# Mutational analysis of a minibinder against a DUF4145 domain-containing protein

The target was a DUF4145 domain-containing protein from Weeksellaceae.

Target sequence: MPSKFLFLKNLYPELFNCARLAETLYYIDASSSISKSRLFCEKLVGLIAGFESEDISHLNQHDAIQYLNNHEILPDTITDIFHVVRKSGNRASHNGYNKSDEALFILKKYLVWLSGFLKLTKKIPLKTLSMNYRPINLMRK

Starting binder sequence: QKSPLYNIFQYLVEYFTILEEAEEAAESGDDSDDSEEYSERLEEIKEDFSEFVESLGGDDLGDDFFDSL

All structures and outcomes below were predicted by computation, and real binding may differ.

## 1. Ile8 to Ala and Asp60 to Pro

In the starting binder, the first baseline, Ile8 of helix 1 rested against target Leu120, while Asp60, in a loop, had no consistent partner. The double mutant ranked better and became the baseline. Ala8 and Pro60 only grazed target Leu120 and Lys123, respectively, and binder Pro4 gained contact with target Leu129. A smaller residue may have eased the helix into place, or proline may have stiffened the loop.

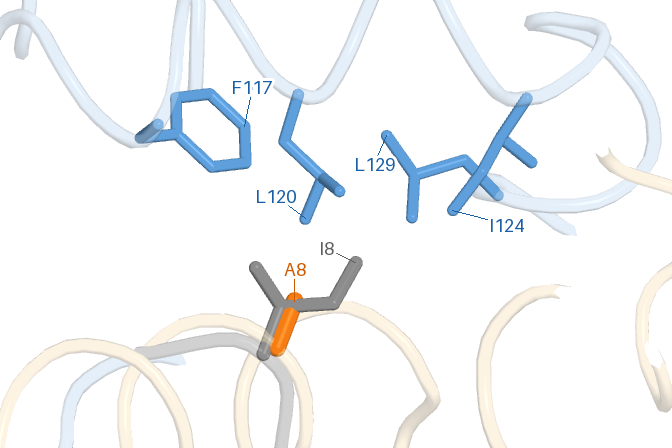
Ile8 to Ala near target Phe117 and Leu120, with the old side chain gray, the new one orange and target residues blue. Each close-up shows one of several predicted models, with close polar atoms joined by dashes; the text counts only contacts that most of the models share.

## 2. Pro4 to Val and Phe49 to Met

Binder Pro4, early in helix 1, touched target Leu129, and Phe49 in helix 2 touched target Leu120. The calculation favored the pair, and both were carried forward. The new side chains kept those contacts, and backbone hydrogen bonds formed from Val4 to target Met131 and from binder Lys2 to target Tyr133. Replacing proline frees a backbone NH, which may have helped the binder pair with this target loop, although Met49 could also have contributed.

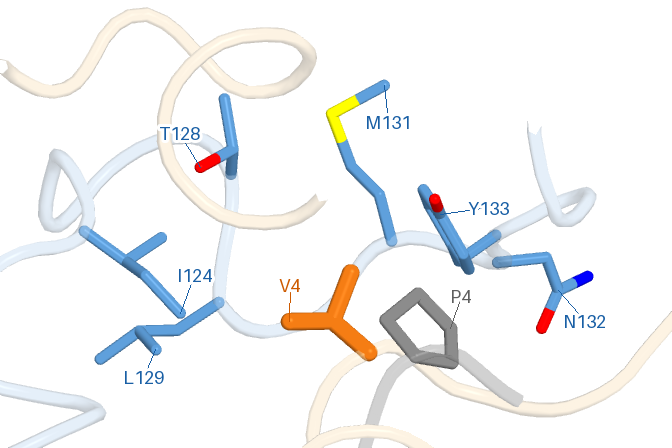
Pro4 to Val beside target Leu129, Met131 and Tyr133.

## 3. Leu5 to Arg and Val53 to Phe

Binder Leu5 sat among target Phe51, Glu52, Ile73, Phe117 and Leu129, and Val53 in helix 2 met target Lys123. This design ranked far worse than the baseline. Arg5 formed a salt bridge with Glu52 but lost Ile73 and Leu129, while Phe53 lay against target Leu120 and Ile124. Placing a charge in a largely nonpolar pocket was plausibly costly, though the bulk of Phe53 may share the blame.

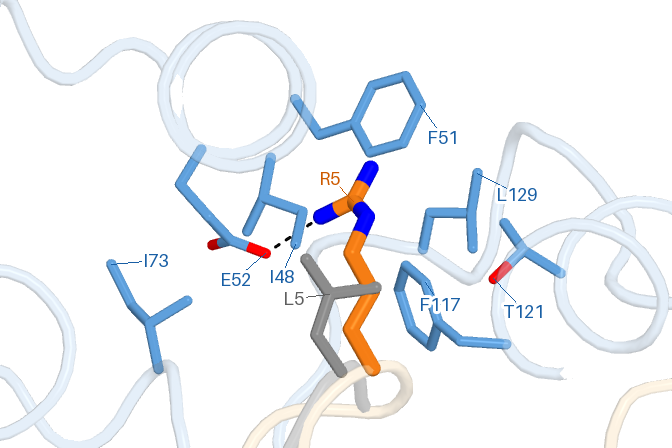
Leu5 to Arg among target Phe51, Glu52 and Phe117.

## 4. Leu12 to Ile

Midway along helix 1, binder Leu12 contacted target Gly116 and Leu120. The mutation ranked better and entered the baseline. Ile12 retained both partners and added target Trp113 and Phe117. Since the two isomers are equal in size, earlier branching probably gave a closer fit to the hollow that Gly116 leaves on the target helix.

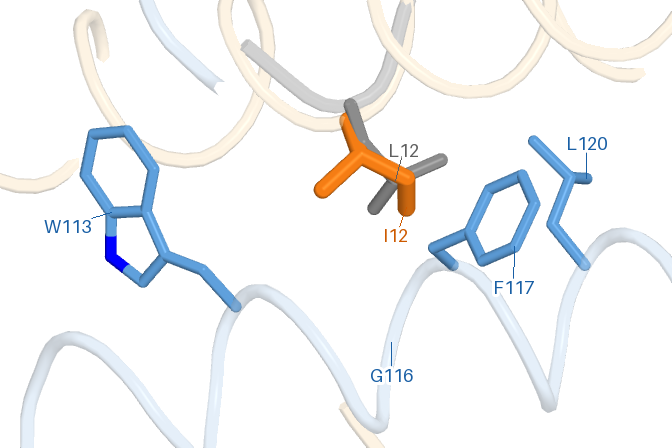
Leu12 to Ile facing target Trp113, Gly116, Phe117 and Leu120.

## 5. Leu5 to Phe and Leu56 to Arg

Binder Leu5 occupied the pocket by target Phe51 and Phe117, and Leu56 in helix 2 touched target Ile124 and Tyr133. The ranking hardly moved, and the baseline stood. Phe5 additionally reached target Ile48 and Thr121, and Arg56 hydrogen-bonded to target Thr128. However, the backbone bonds to target Met131 and Tyr133 disappeared, perhaps offsetting these gains.

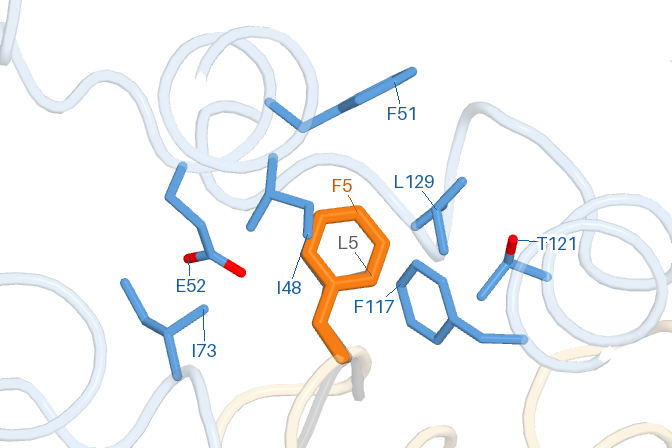
Leu5 to Phe among target Ile48, Phe51, Phe117 and Thr121.

## 6. Asn7 to Trp and Val13 to Phe

In helix 1, binder Asn7 touched target Tyr133, and Val13 touched target Thr77, Ile78 and Trp113. The calculation was indifferent to the pair, which was not retained. Trp7 bonded to the Tyr133 backbone and reached target Pro135, and Phe13 extended to target Ile81. Binder Ile12 lost target Trp113, so the larger rings may have merely redistributed the packing.

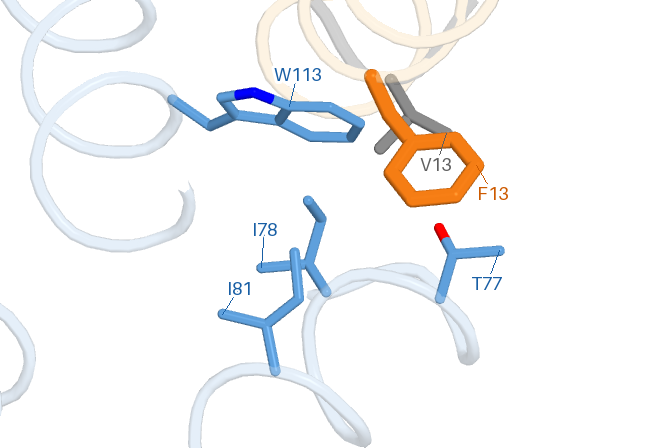
Val13 to Phe near target Thr77, Ile78, Ile81 and Trp113.

## 7. Leu5 to Tyr

Binder Leu5, whose partners included target Ile73 and Phe117, was mutated alone. The design ranked level with the baseline and was set aside. Tyr5 gave up Ile73, reached target Thr121 and hydrogen-bonded to target Tyr133, while binder Lys2 lost its bond to Tyr133. The pocket apparently accepted an uncharged ring without rewarding it.

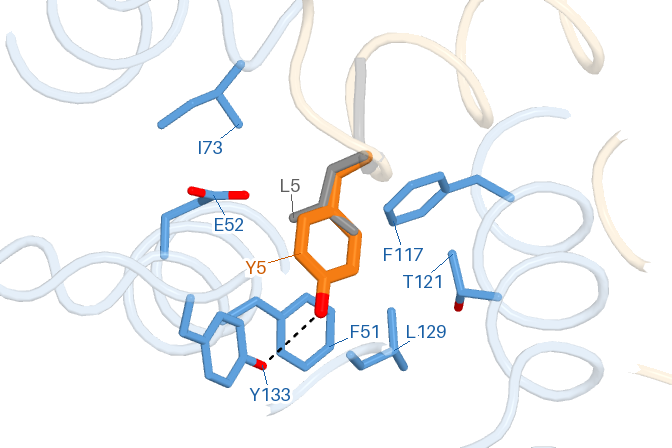
Leu5 to Tyr among target Phe51, Phe117, Thr121 and Tyr133.

## 8. Ser3 to Leu and Phe16 to Trp

Binder Ser3, just before helix 1, brushed several target residues, including Glu52 and Glu72; Phe16 lay against target Val112 and Trp113. These mutations were disfavored. Trp16 found no new partners, Leu3 only skimmed Glu72, and binder Lys2 lost its salt bridge to that glutamate. Leucine may have disturbed the start of the helix, which serine often caps, but an effect of Trp16 could not be excluded.

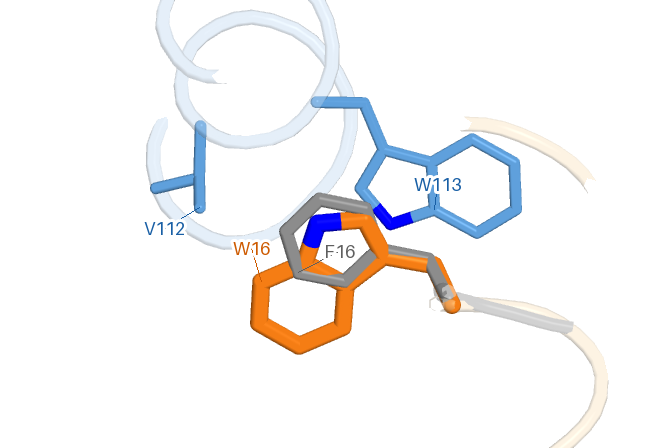
Phe16 to Trp beside target Val112 and Trp113.

## 9. Phe9 to Met

Binder Phe9 in helix 1 filled a pocket formed by target Ile48, Leu74, Pro75, Ile78 and Phe117. Methionine ranked about the same, leaving the baseline unchanged. It reached the same residues, suggesting that nonpolar bulk mattered more here than aromaticity.

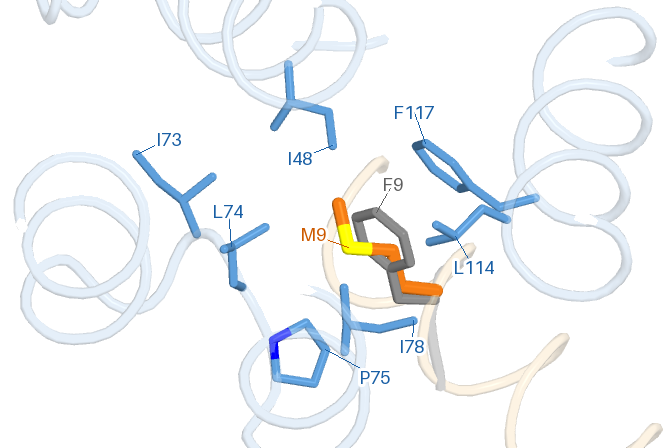
Phe9 to Met among target Ile48, Leu74, Ile78 and Phe117.

## 10. Val4 to Leu and Ser55 to Ala

Binder Val4 contacted target Leu129 and Met131, while Ser55 in helix 2 lightly touched target Tyr133. No preference emerged, and neither mutation was kept. Leu4 met target Thr128 and Pro135 instead, Ala55 had no regular partner, and the backbone bonds to Met131 and Tyr133 were lost. This target loop seemed to allow more than one arrangement.

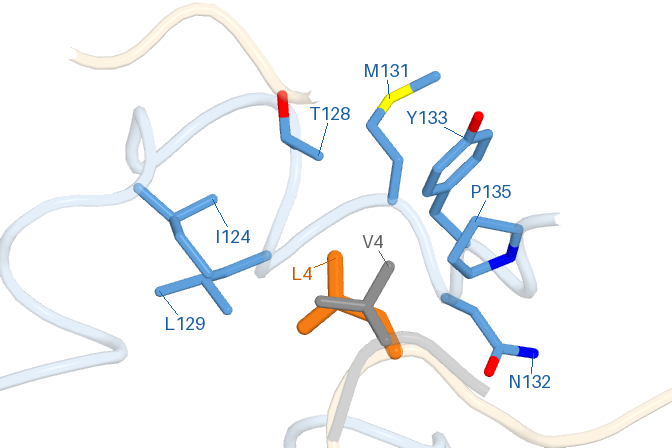
Val4 to Leu near target Thr128, Met131 and Pro135.

## 11. Phe16 to Tyr and Ser68 to Gln

Binder Phe16 covered target Val112 and Trp113, and Ser68 in helix 3 made a backbone hydrogen bond to target Lys119. The design tied with the baseline and was not adopted. These interactions all persisted, presumably because tyrosine preserved the ring and the bond did not rely on the serine side chain.

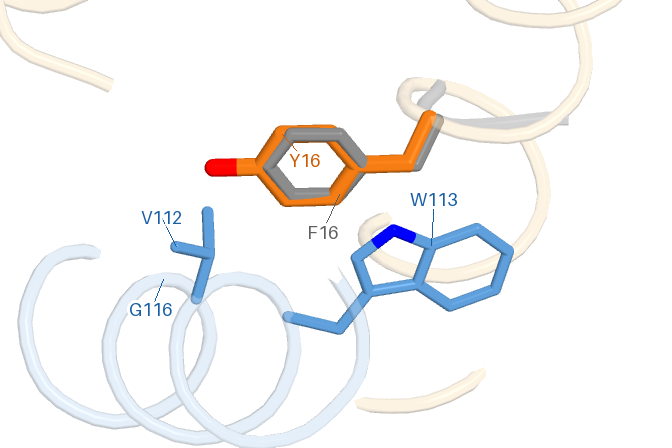
Phe16 to Tyr beside target Val112, Trp113 and Gly116.

## 12. Phe9 to Tyr and Phe16 to Tyr

Binder Phe9 sat in the pocket by target Ile48 and Ile78, and Phe16 on target Val112 and Trp113. The calculation disfavored the two tyrosines. Both kept their partners, but binder Leu5, Ile12 and Glu20 lost target Ile73, Trp113 and Lys109, respectively. Because Tyr16 had been tolerated in design 11, the likelier cause was the Tyr9 hydroxyl in nonpolar surroundings.

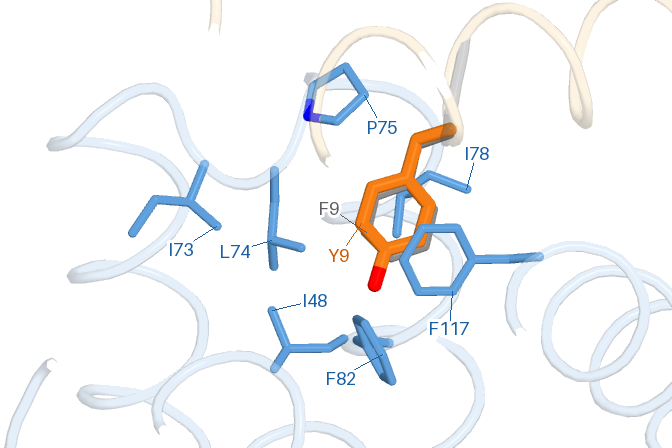
Phe9 to Tyr among target Ile48, Leu74, Ile78 and Phe117.

## 13. Pro60 to Met

Binder Pro60, in the loop after helix 2, made no lasting contact with the target. Its replacement left the ranking essentially unchanged, so proline stayed. Met60 was equally detached. Proline's rigidity thus appeared unnecessary, hinting that design 1 owed its gain to Ala8 or to the removal of Asp60.

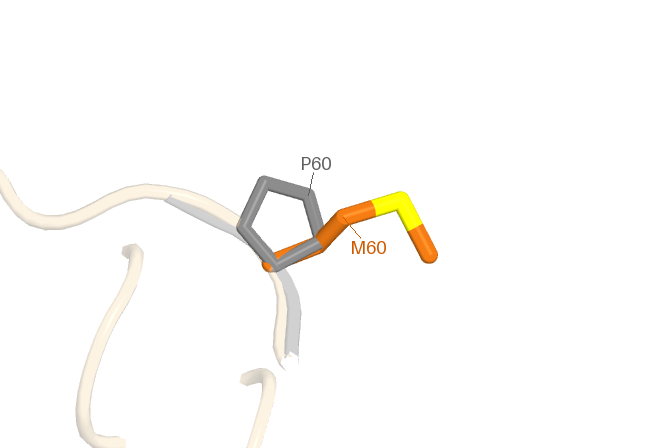
Pro60 to Met, with no target residue close enough to be drawn.

## 14. Val4 to Ile and Leu56 to Met

Binder Val4 lay against target Leu129 and Met131, and Leu56 against target Ile124 and Tyr133. The pair was neither favored nor disfavored, and the baseline held. Both new residues touched target Thr128, and Met56 kept Ile124. As in design 10, the backbone bonds to Met131 and Tyr133 vanished without a net penalty, suggesting that they were replaceable.

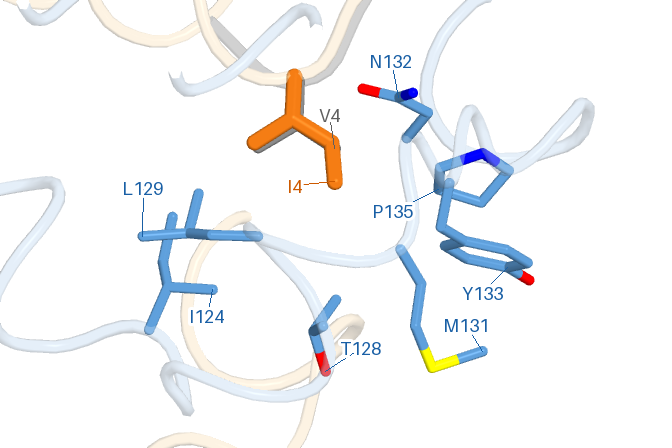
Val4 to Ile near target Thr128, Leu129 and Met131.

## 15. Phe9 to Pro and Thr17 to Ala

Binder Phe9 reached into its pocket as far as target Ile48 and Leu74, whereas Thr17, further along helix 1, only brushed target Trp113. The resulting design ranked far worse. Pro9 lost Ile48 and Leu74, while Ala17 remained marginal. Proline was the probable cause, since it would both underfill the pocket and interrupt the helix's hydrogen bonding.

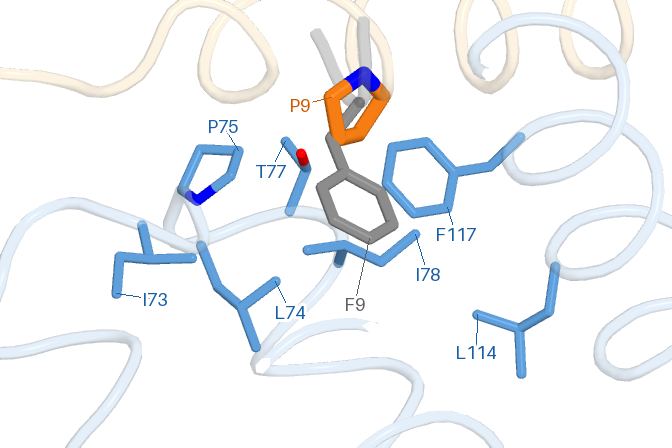
Phe9 to Pro near target Leu74, Pro75, Ile78 and Phe117.

## 16. Thr17 to Val and Phe52 to Ile

Binder Thr17 lay at the edge of target Trp113, and Phe52 in helix 2 spanned target Leu120, Ile124 and Tyr133. This combination ranked worse than the baseline. Val17 stayed peripheral, but Ile52 no longer engaged the target reliably. Isoleucine was probably too short to replace the ring, although it was not tested alone.

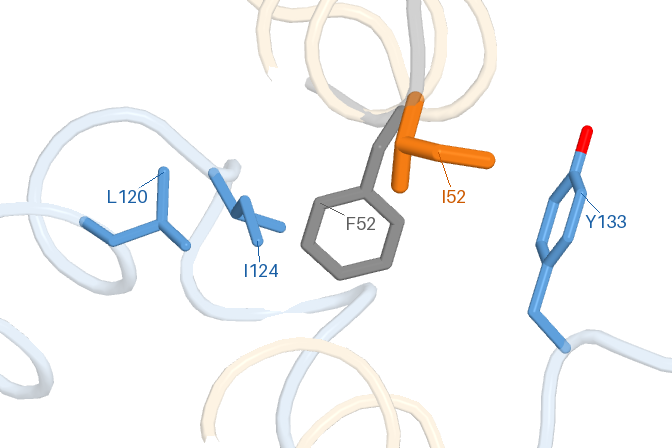
Phe52 to Ile near target Leu120, Ile124 and Tyr133.

## The best design and the target's preferences

Design 4, carrying Val4, Ala8, Ile12, Met49 and Pro60, was the best overall. It ranked far better than the starting binder, and its interface was predicted with confidence.

Final binder sequence: QKSVLYNAFQYIVEYFTILEEAEEAAESGDDSDDSEEYSERLEEIKEDMSEFVESLGGDPLGDDFFDSL

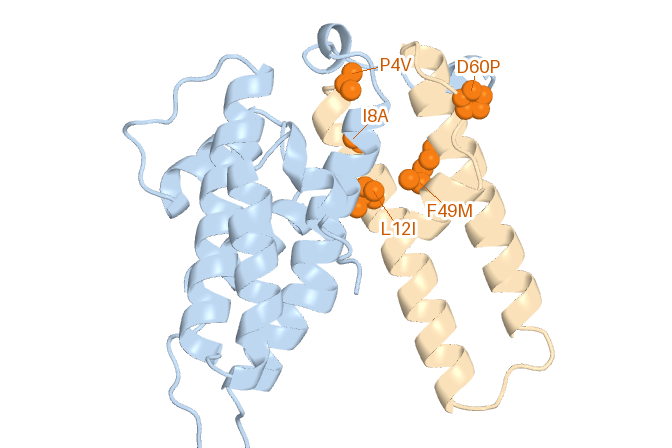
The final complex, with the target pale blue, the binder pale orange and the mutated side chains as orange spheres.

The predictions favored a nonpolar face on binder helix 1. Position 5 accepted leucine or an uncharged ring near target Phe51 and Phe117, and position 9 phenylalanine or methionine near target Ile48 and Ile78. Isoleucine suited position 12, over target Gly116, and was the only improvement isolated to one mutation. Position 16 took phenylalanine or tyrosine against target Trp113, while a small residue at 8 and an aliphatic one at 4 accompanied better rankings.

Beyond that helix, binder Met49, Phe52 and Phe65 covered target Leu120, with the ring at 52 apparently worth keeping. Binder Lys2 and Glu20 supplied flanking salt bridges to target Glu72 and Lys109, though neither was mutated.

On the evidence of paired mutations, the predictions argued against arginine at binder position 5, tyrosine or proline at 9, isoleucine at 52, and Leu3 combined with Trp16. Overall, they favored well-fitting nonpolar side chains, and added bulk alone brought no evident gain.